# Side-chain changes in a nanobody designed against thioredoxin

The target was thioredoxin: MSVQNLTIADFKKQIMDFEANPQEWKYLGDKPAIIDFYATWCGPCKATAPVLEKIAEKYDGRINVFKVDVDKEQELAALFGVRSIPSLLFIPMSEKPQMATGAMMQNDFERAIADILLKEEH

The starting binder was a nanobody, numbered sequentially along its chain: QVQLVESGGGLVQPGGSLRLSCAASGFNFIRYVMNWVRQPPGKGLEWVSAIATMFDNTYYADSVEGRFTIIRDNDKKMVYLQMTSLKTEDTAVYYCARVGGFKRSDDDGSIDPEGQGTQVTVSS

Folding the sequences together gives this model.
């Protein structure tokens, strides 16, 4: 499955209803997720995009992968206080999400997925 | 309409503490990054801190990190700035301000206040 565009309406329905729960994270997804905050004018974002497509393919069925154009989805960017791009939000099933700033390579994504999303348990 | 009302300022000695409050109304509070900015005497606006709606996504200027804590209460539509270990250089009018979209960190100086601010004076 390829990386999917995410609007604020999609986010509210699929990820988290921030209007119903403005003080507490209550994840709605059935799998851990990655959200890539990007812009079309951003060079490092363009470098990260193909890596993220490979990650989406490699972890198909195990994680969901989304992207957010910060120019089109200003309110989504504001919800997370995105101040630089690319920014990658890693959403585990049972804990608070974690944000990583800057372009990431394949190994960086795989490490973050193992440590944050899939929790390599015995 | 949109209102941001700052309070809690005052006169305090160096090393002292203050907690500033910002009451917000007239807009969808949870969709905004909330900020504190300050204006020292005879100087321009200086960004202090920011807090996003989700999680503990907080940010601080280097000059205040470790001494100030920004807090938001989305249910009450309040923002706070807990200031400790205050120094004379912290003397300023403090404003809360909102950012409704993506704003790069190198553009922090363009955040415009919308309220009257609250005076903090740190003096022996």
């Amino acid at each position: 499955m390829s990386v999917q565009n995410l609007t604020i309406a999609d986010f509210k329905k699929q990820i988290m209803d921030f209007e119903a729960n403005p003080q507490e994270w209550k994840y709605l997804g059935d799998k851990p997720a990655i959200i890539d905050f990007y812009a079309t004018w951003c060079g490092p974002c363009k470098a990260t995009a193909p890596v993220l497509e490979k990650i989406a393919e490699k972890y198909d069925g195990r994680i969901n992968v989304f992207k957010v154009d910060v120019d089109k989805e200003q309110e989504l960017a504001a919800l997370f206080g995105v101040r630089s791009i690319p920014s990658l939000l890693f959403i585990p099933m049972s804990e608070k999400p974690q944000m990583a700033t800057g372009a990431m390579m394949q190994n960086d994504f795989e490490r973050a997925i193992a440590d944050i999303l899939l929790k390599e348990e015995h | 309409q949109v209102q941001l009302v700052e309070s809690g300022g005052g006169l305090v000695q160096p090393g002292g503490s203050l907690r500033l409050s910002c009451a917000a109304s007239g807009f969808n509070f949870i969709r905004y990054v909330m900020n504190w900015v300050r204006q020292p005497p005879g100087k321009g606006l200086e960004w202090v801190s920011a807090i996003a709606t989700m999680f503990d996504n907080t940010y601080y200027a280097d000059s205040v990190e470790g001494r100030f804590t920004i807090i938001r209460d989305n249910d009450k539509k309040m923002v706070y700035l807990q200031m400790t270990s205050l120094k004379t250089e912290d003397t300023a009018v403090y404003y809360c301000a909102r950012v409704g979209g993506f704003k790069r960190s190198d553009d922090d100086g363009s955040i415009d206040p919308e309220g009257q601010g609250t005076q903090v004076t740190v003096s022996s």

All structures and effects on binding described here came from computation, not experiment.

(1) The change I30F, in the binder's CDR1 loop, reduced predicted binding. I30 had rested against F18 and E19 in a loop of the target, whereas the phenylalanine variant could not be placed reliably. The ring may have been too bulky for the site, and the starting sequence remained the working design.

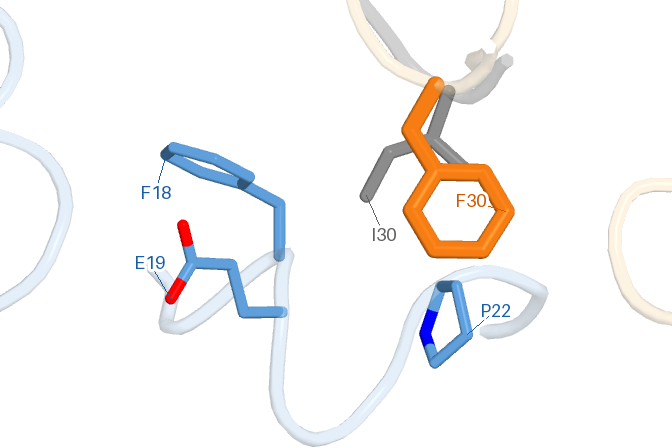
The I30F change beside target F18, E19 and P22, with the old side chain in gray, the new one in orange and target residues in blue. Dashes in these pictures mark polar contacts in a single prediction; the discussion ignores those that don't recur across predictions.

(2) With F102G, in CDR3, the design ranked far worse. The binder's F102 had sat among target W41, V70, V82, R83, S84 and I85, a largely hydrophobic patch. Glycine has no side chain to bury there, which probably explains why no dependable binding arrangement emerged.

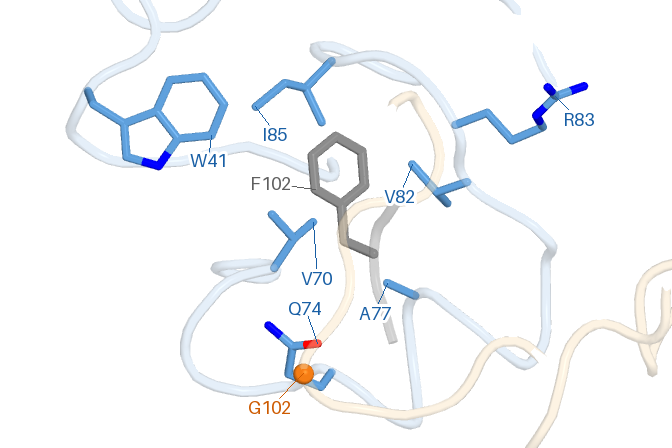
F102G laid onto the earlier design's pose, among target residues including W41, V70, V82 and I85.

(3) A52M, in CDR2, greatly reduced predicted binding. The alanine's methyl group had lain against F80 in a target helix, and with methionine the modelled complex became uncertain. The two chains probably approached too closely here to admit a long side chain.

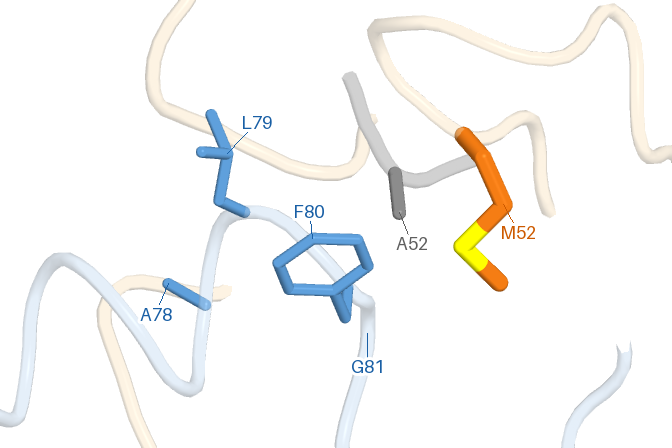
A52M with target A78, L79, F80 and G81.

(4) Predicted binding was essentially unchanged by N57Q, also in CDR2. N57 had formed a hydrogen bond to the backbone of target F80, which the longer glutamine only grazed. That bond therefore seemed to contribute little, but the change brought no advantage and N57 was kept.

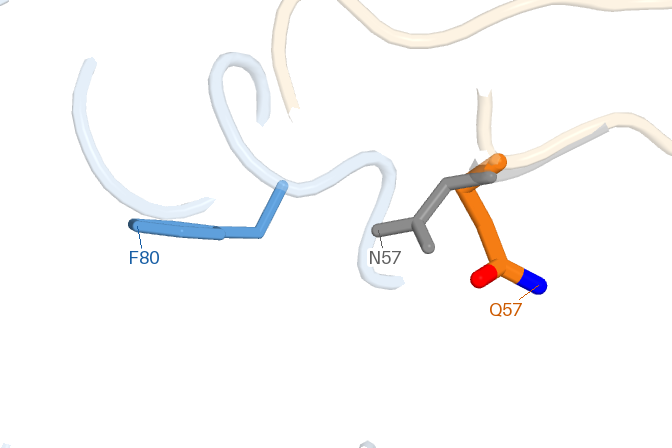
N57Q next to target F80.

(5) The CDR3 variant F102L ranked far worse than the working design. Phenylalanine had covered the patch around target W41, V70 and I85, but leucine gave no trustworthy placement of the binder. Hydrophobic character alone appeared insufficient, suggesting that the size or flat shape of the ring mattered.

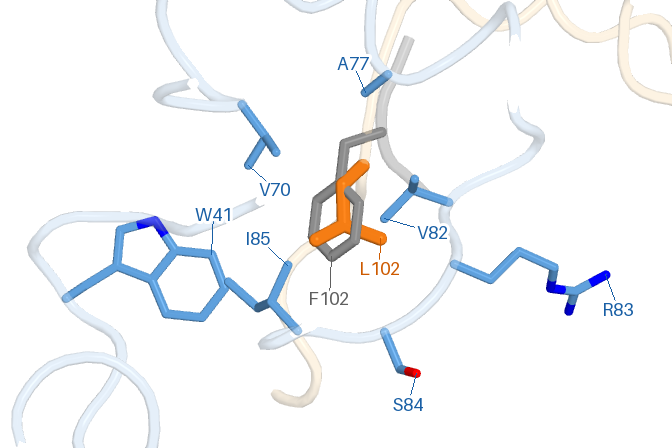
F102L among target residues including W41, V70, V82 and I85.

(6) D56G, in CDR2, reduced predicted binding. D56 had made no persistent contact with the target, and the variant's position was uncertain, so contacts did not explain the result. One possibility is that glycine loosened a loop whose neighbouring residues did engage the target.

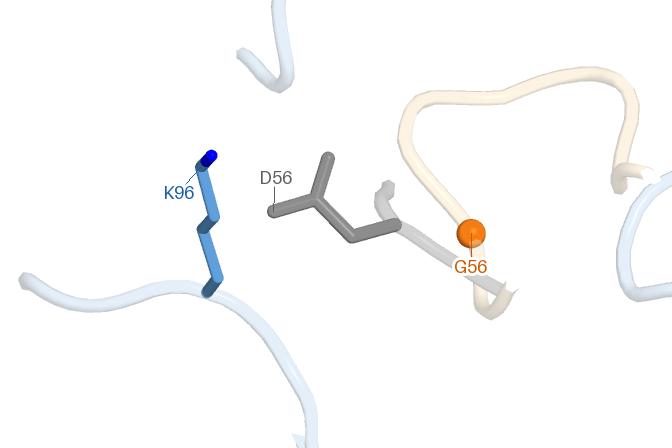
D56G laid onto the earlier design's pose, with target K96.

(7) F55L, in CDR2, greatly improved predicted binding. Leucine preserved the contacts that phenylalanine had made with target W25, F80 and P97, and also reached K96. Elsewhere, binder R31 and M54 both gained contact with target F18. The smaller hydrophobic side chain may have let CDR1 and CDR2 settle more closely against this aromatic surface. This variant became the working design.

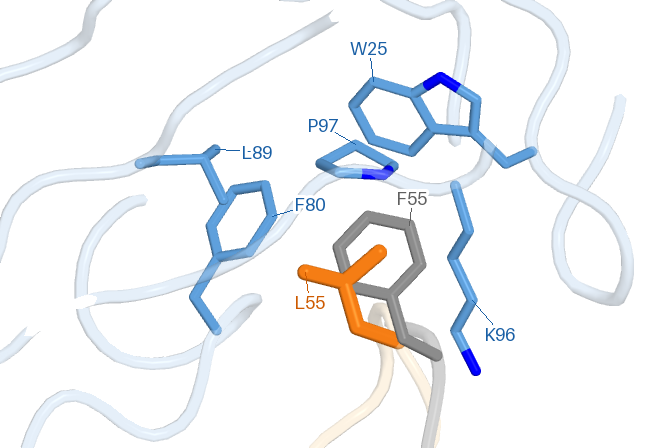
F55L with target W25, F80, L89, K96 and P97.

(8) Y59L, at the end of CDR2, ranked worse than the new working design. Tyrosine had lain against target R83 while forming a hydrogen bond to the backbone of target G81. Leucine kept the R83 contact but lacked a hydroxyl for the bond, and binder L55 parted from target K96. The missing polar interaction plausibly contributed to the decline.

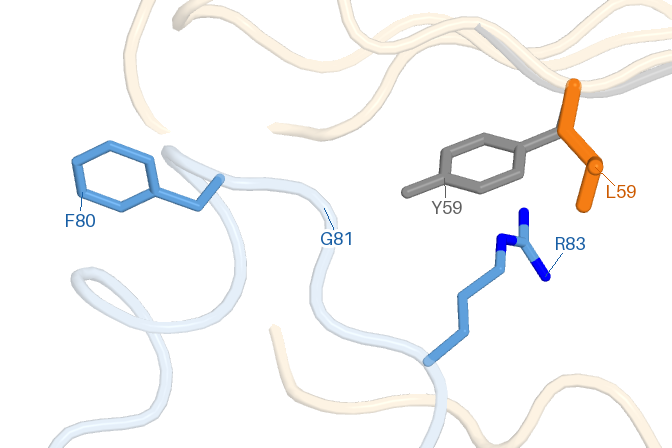
Y59L beside target F80, G81 and R83.

(9) Predicted binding fell sharply with I30Y in CDR1. Tyrosine touched target P22 in place of F18 and E19, and the contacts of binder R31 with target F18 and binder L55 with target K96 disappeared. Together with I30F, this suggested that an aromatic ring could not fit where the compact, branched isoleucine did.

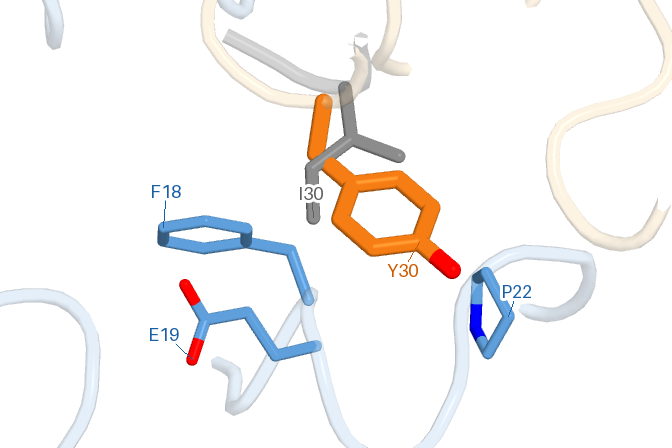
I30Y with target F18, E19 and P22.

(10) The Y59R variant ranked about level with the working design and was not adopted. Arginine still lay against target R83, but brought like charges together and gave up the hydrogen bond to target G81; binder L55 also lost target K96. These contacts did not account for the tolerance. Stacking between the flat guanidinium groups may have compensated, and the G81 bond was evidently not indispensable.

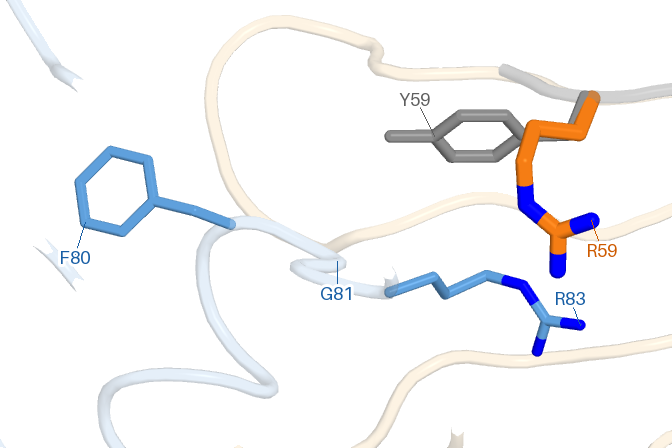
Y59R alongside target F80, G81 and R83.

(11) A52I, in CDR2, ranked far worse. Where alanine had fitted against target F80, isoleucine left the binder without a well-defined position. A branched side chain thus fared as poorly as the flexible methionine, consistent with a shortage of space.

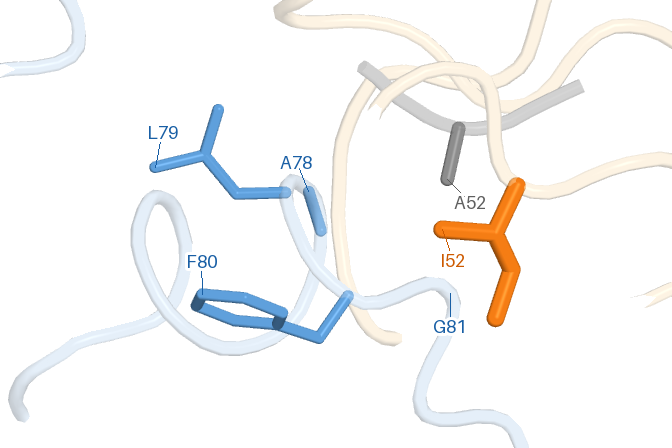
A52I beside target A78, L79, F80 and G81.

(12) F102L, now made in the design carrying L55, again strongly reduced predicted binding. Leucine retained target V70, V82 and R83 but no longer reached W41, S84 or I85. The backbone hydrogen bond between binder S105 and target R83 was lost, as were the contacts of binder R31 and L55 with target F18 and K96, respectively. The full ring appeared both to fill the patch and to hold the adjoining part of CDR3 in place.

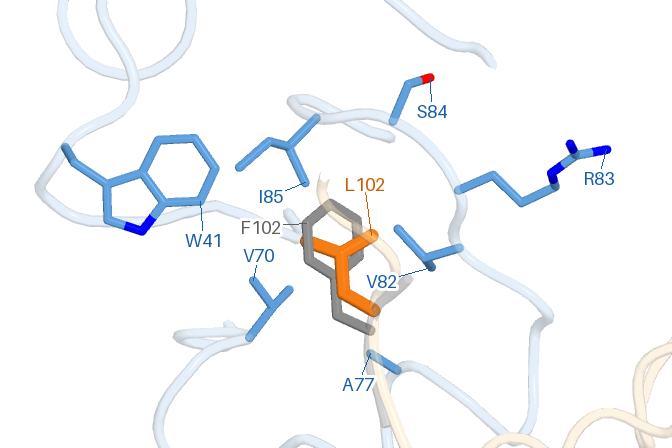
F102L with target residues including W41, V70, R83, S84 and I85.

(13) A large drop in predicted binding followed A52F. Alanine's contact with target F80 gave way to a complex that could not be modelled with confidence. Although two phenylalanines can pack favourably, every larger residue tried at binder position 52 had ranked far worse, pointing to crowding against the target helix.

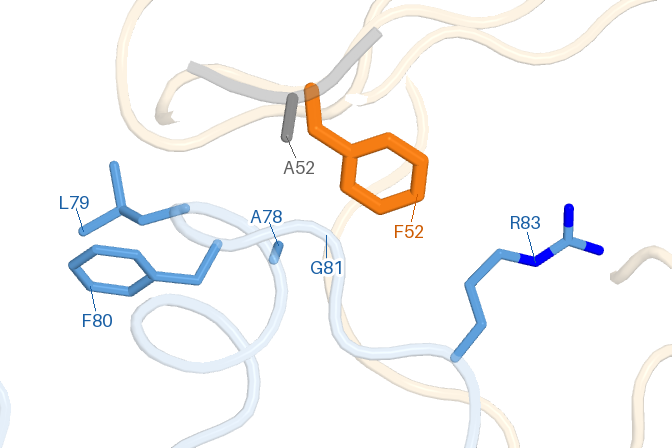
A52F with target A78, L79, F80, G81 and R83.

(14) With Y59G, the design ranked worse. Glycine made no hydrogen bond to target G81 and scarcely reached target R83. Of the residues tried here, tyrosine and arginine fared better than leucine and glycine, so a long side chain with a flat, polar end may suit this site.

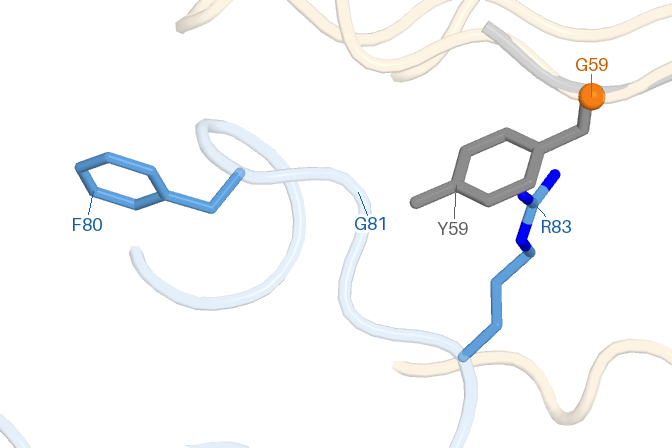
Y59G near target F80, G81 and R83.

(15) G101Y, in CDR3, greatly reduced predicted binding. Glycine had only brushed Q74 and A78 on the target helix. Tyrosine made fuller contact with Q74, but binder R31 lost its packing against target F18 and E75, and binder L55 lost target K96. The added bulk probably shifted the binder, gaining a local contact at the expense of the wider fit.

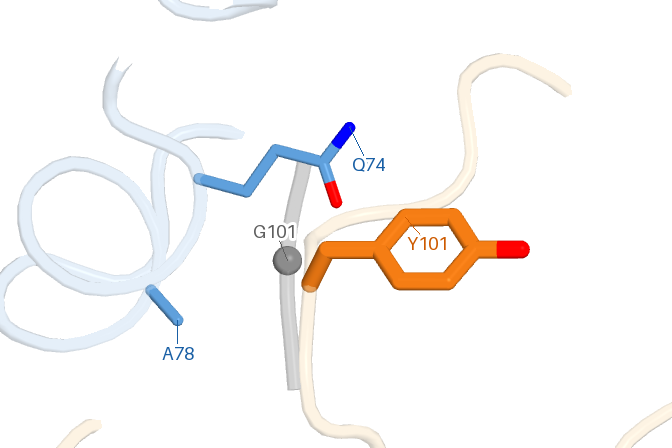
G101Y with target Q74 and A78.

(16) V33T, in CDR1, improved predicted binding. Valine had simply rested on target A78, whereas threonine formed a hydrogen bond to its backbone and contacted target G81. Binder I30 and M54 gained contact with target P22, and binder Y59 gained a hydrogen bond to the backbone of target F80. Meanwhile, binder framework residues D73 and N74 lost their interactions with target Q23 and P22, respectively. Threonine is close to valine in shape, so the benefit probably came from adding a hydroxyl without adding bulk. The change joined F55L in the working design.

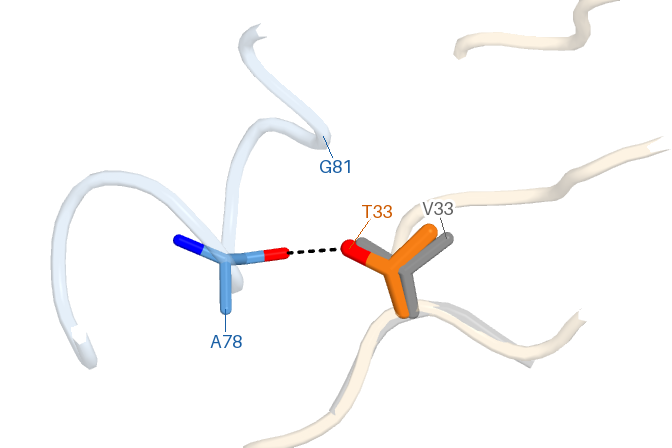
V33T beside target A78 and G81.

(17) D108L, in CDR3, left predicted binding about the same. Aspartate's salt bridge with target R83 was replaced by leucine packing against that residue. Binder N74 and D75 engaged target P22 and Q23, respectively, while binder I30 and M54 lost P22 and binder R104 lost a contact with target W41. The gains and losses may have cancelled, and D108 was retained.

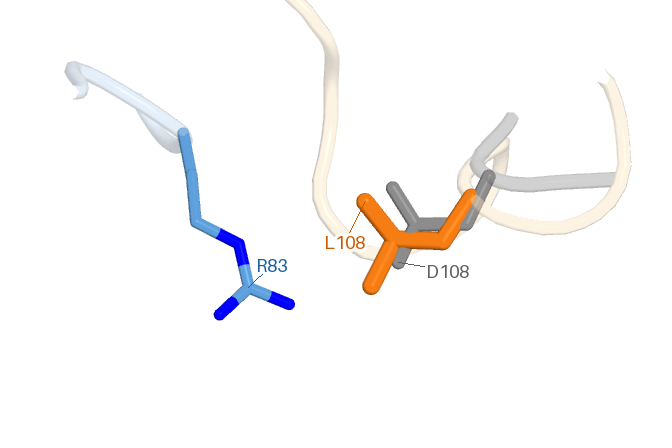
D108L next to target R83.

(18) The ranking hardly moved with D112T, near the end of CDR3. Neither aspartate nor threonine made a lasting contact with the target, as expected for a position outside the interface. The change was not carried forward.

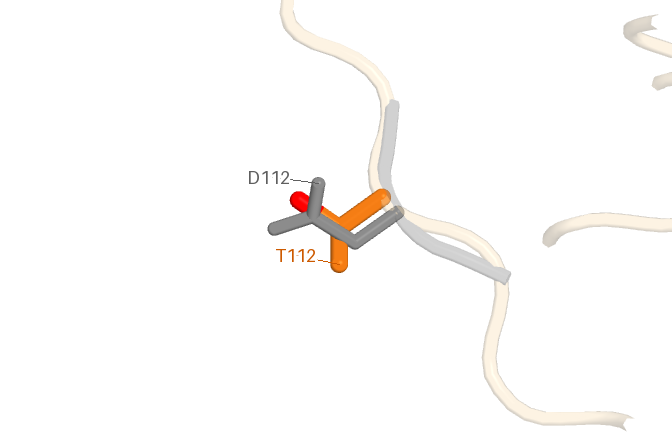
D112T, with no target residue near enough to be drawn.

The best design overall combined V33T/F55L. It ranked far better than the starting nanobody, and its interface was predicted with confidence.

Its sequence was: QVQLVESGGGLVQPGGSLRLSCAASGFNFIRYTMNWVRQPPGKGLEWVSAIATMLDNTYYADSVEGRFTIIRDNDKKMVYLQMTSLKTEDTAVYYCARVGGFKRSDDDGSIDPEGQGTQVTVSS

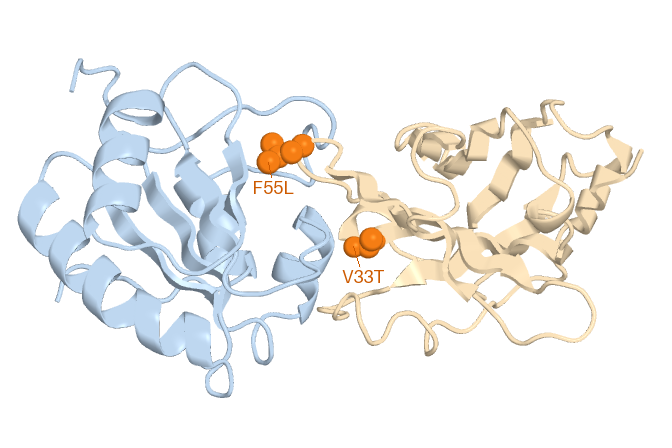
The whole final complex, with the target in pale blue, the binder in pale orange and the side chains that differ from the start as orange spheres.

Taken together, the predictions favoured a binder that covered two hydrophobic patches on thioredoxin and formed hydrogen bonds with the backbone between them. The patch around target W41, V70 and I85 called for the ring of binder F102, for which neither leucine nor glycine could substitute. The patch around target W25, F80 and P97 instead preferred leucine to phenylalanine at binder position 55, alongside M54. Along the target backbone from A78 to R83, binder T33, T53, M54, N57, Y59 and S105 supplied the hydrogen bonds. Here the predictions favoured a small hydroxyl-bearing side chain at position 33 and tyrosine or arginine at 59, and accepted either amide at 57.

Salt bridges joined binder R31 to target E19 and E75, and binder D108 to target R83, although R31 was never varied and leucine served about as well at 108. The changes to avoid, according to the predictions, were aromatic rings in place of binder I30 or G101, bulky replacements for A52, smaller residues in place of F102 or Y59, and glycine in place of D56.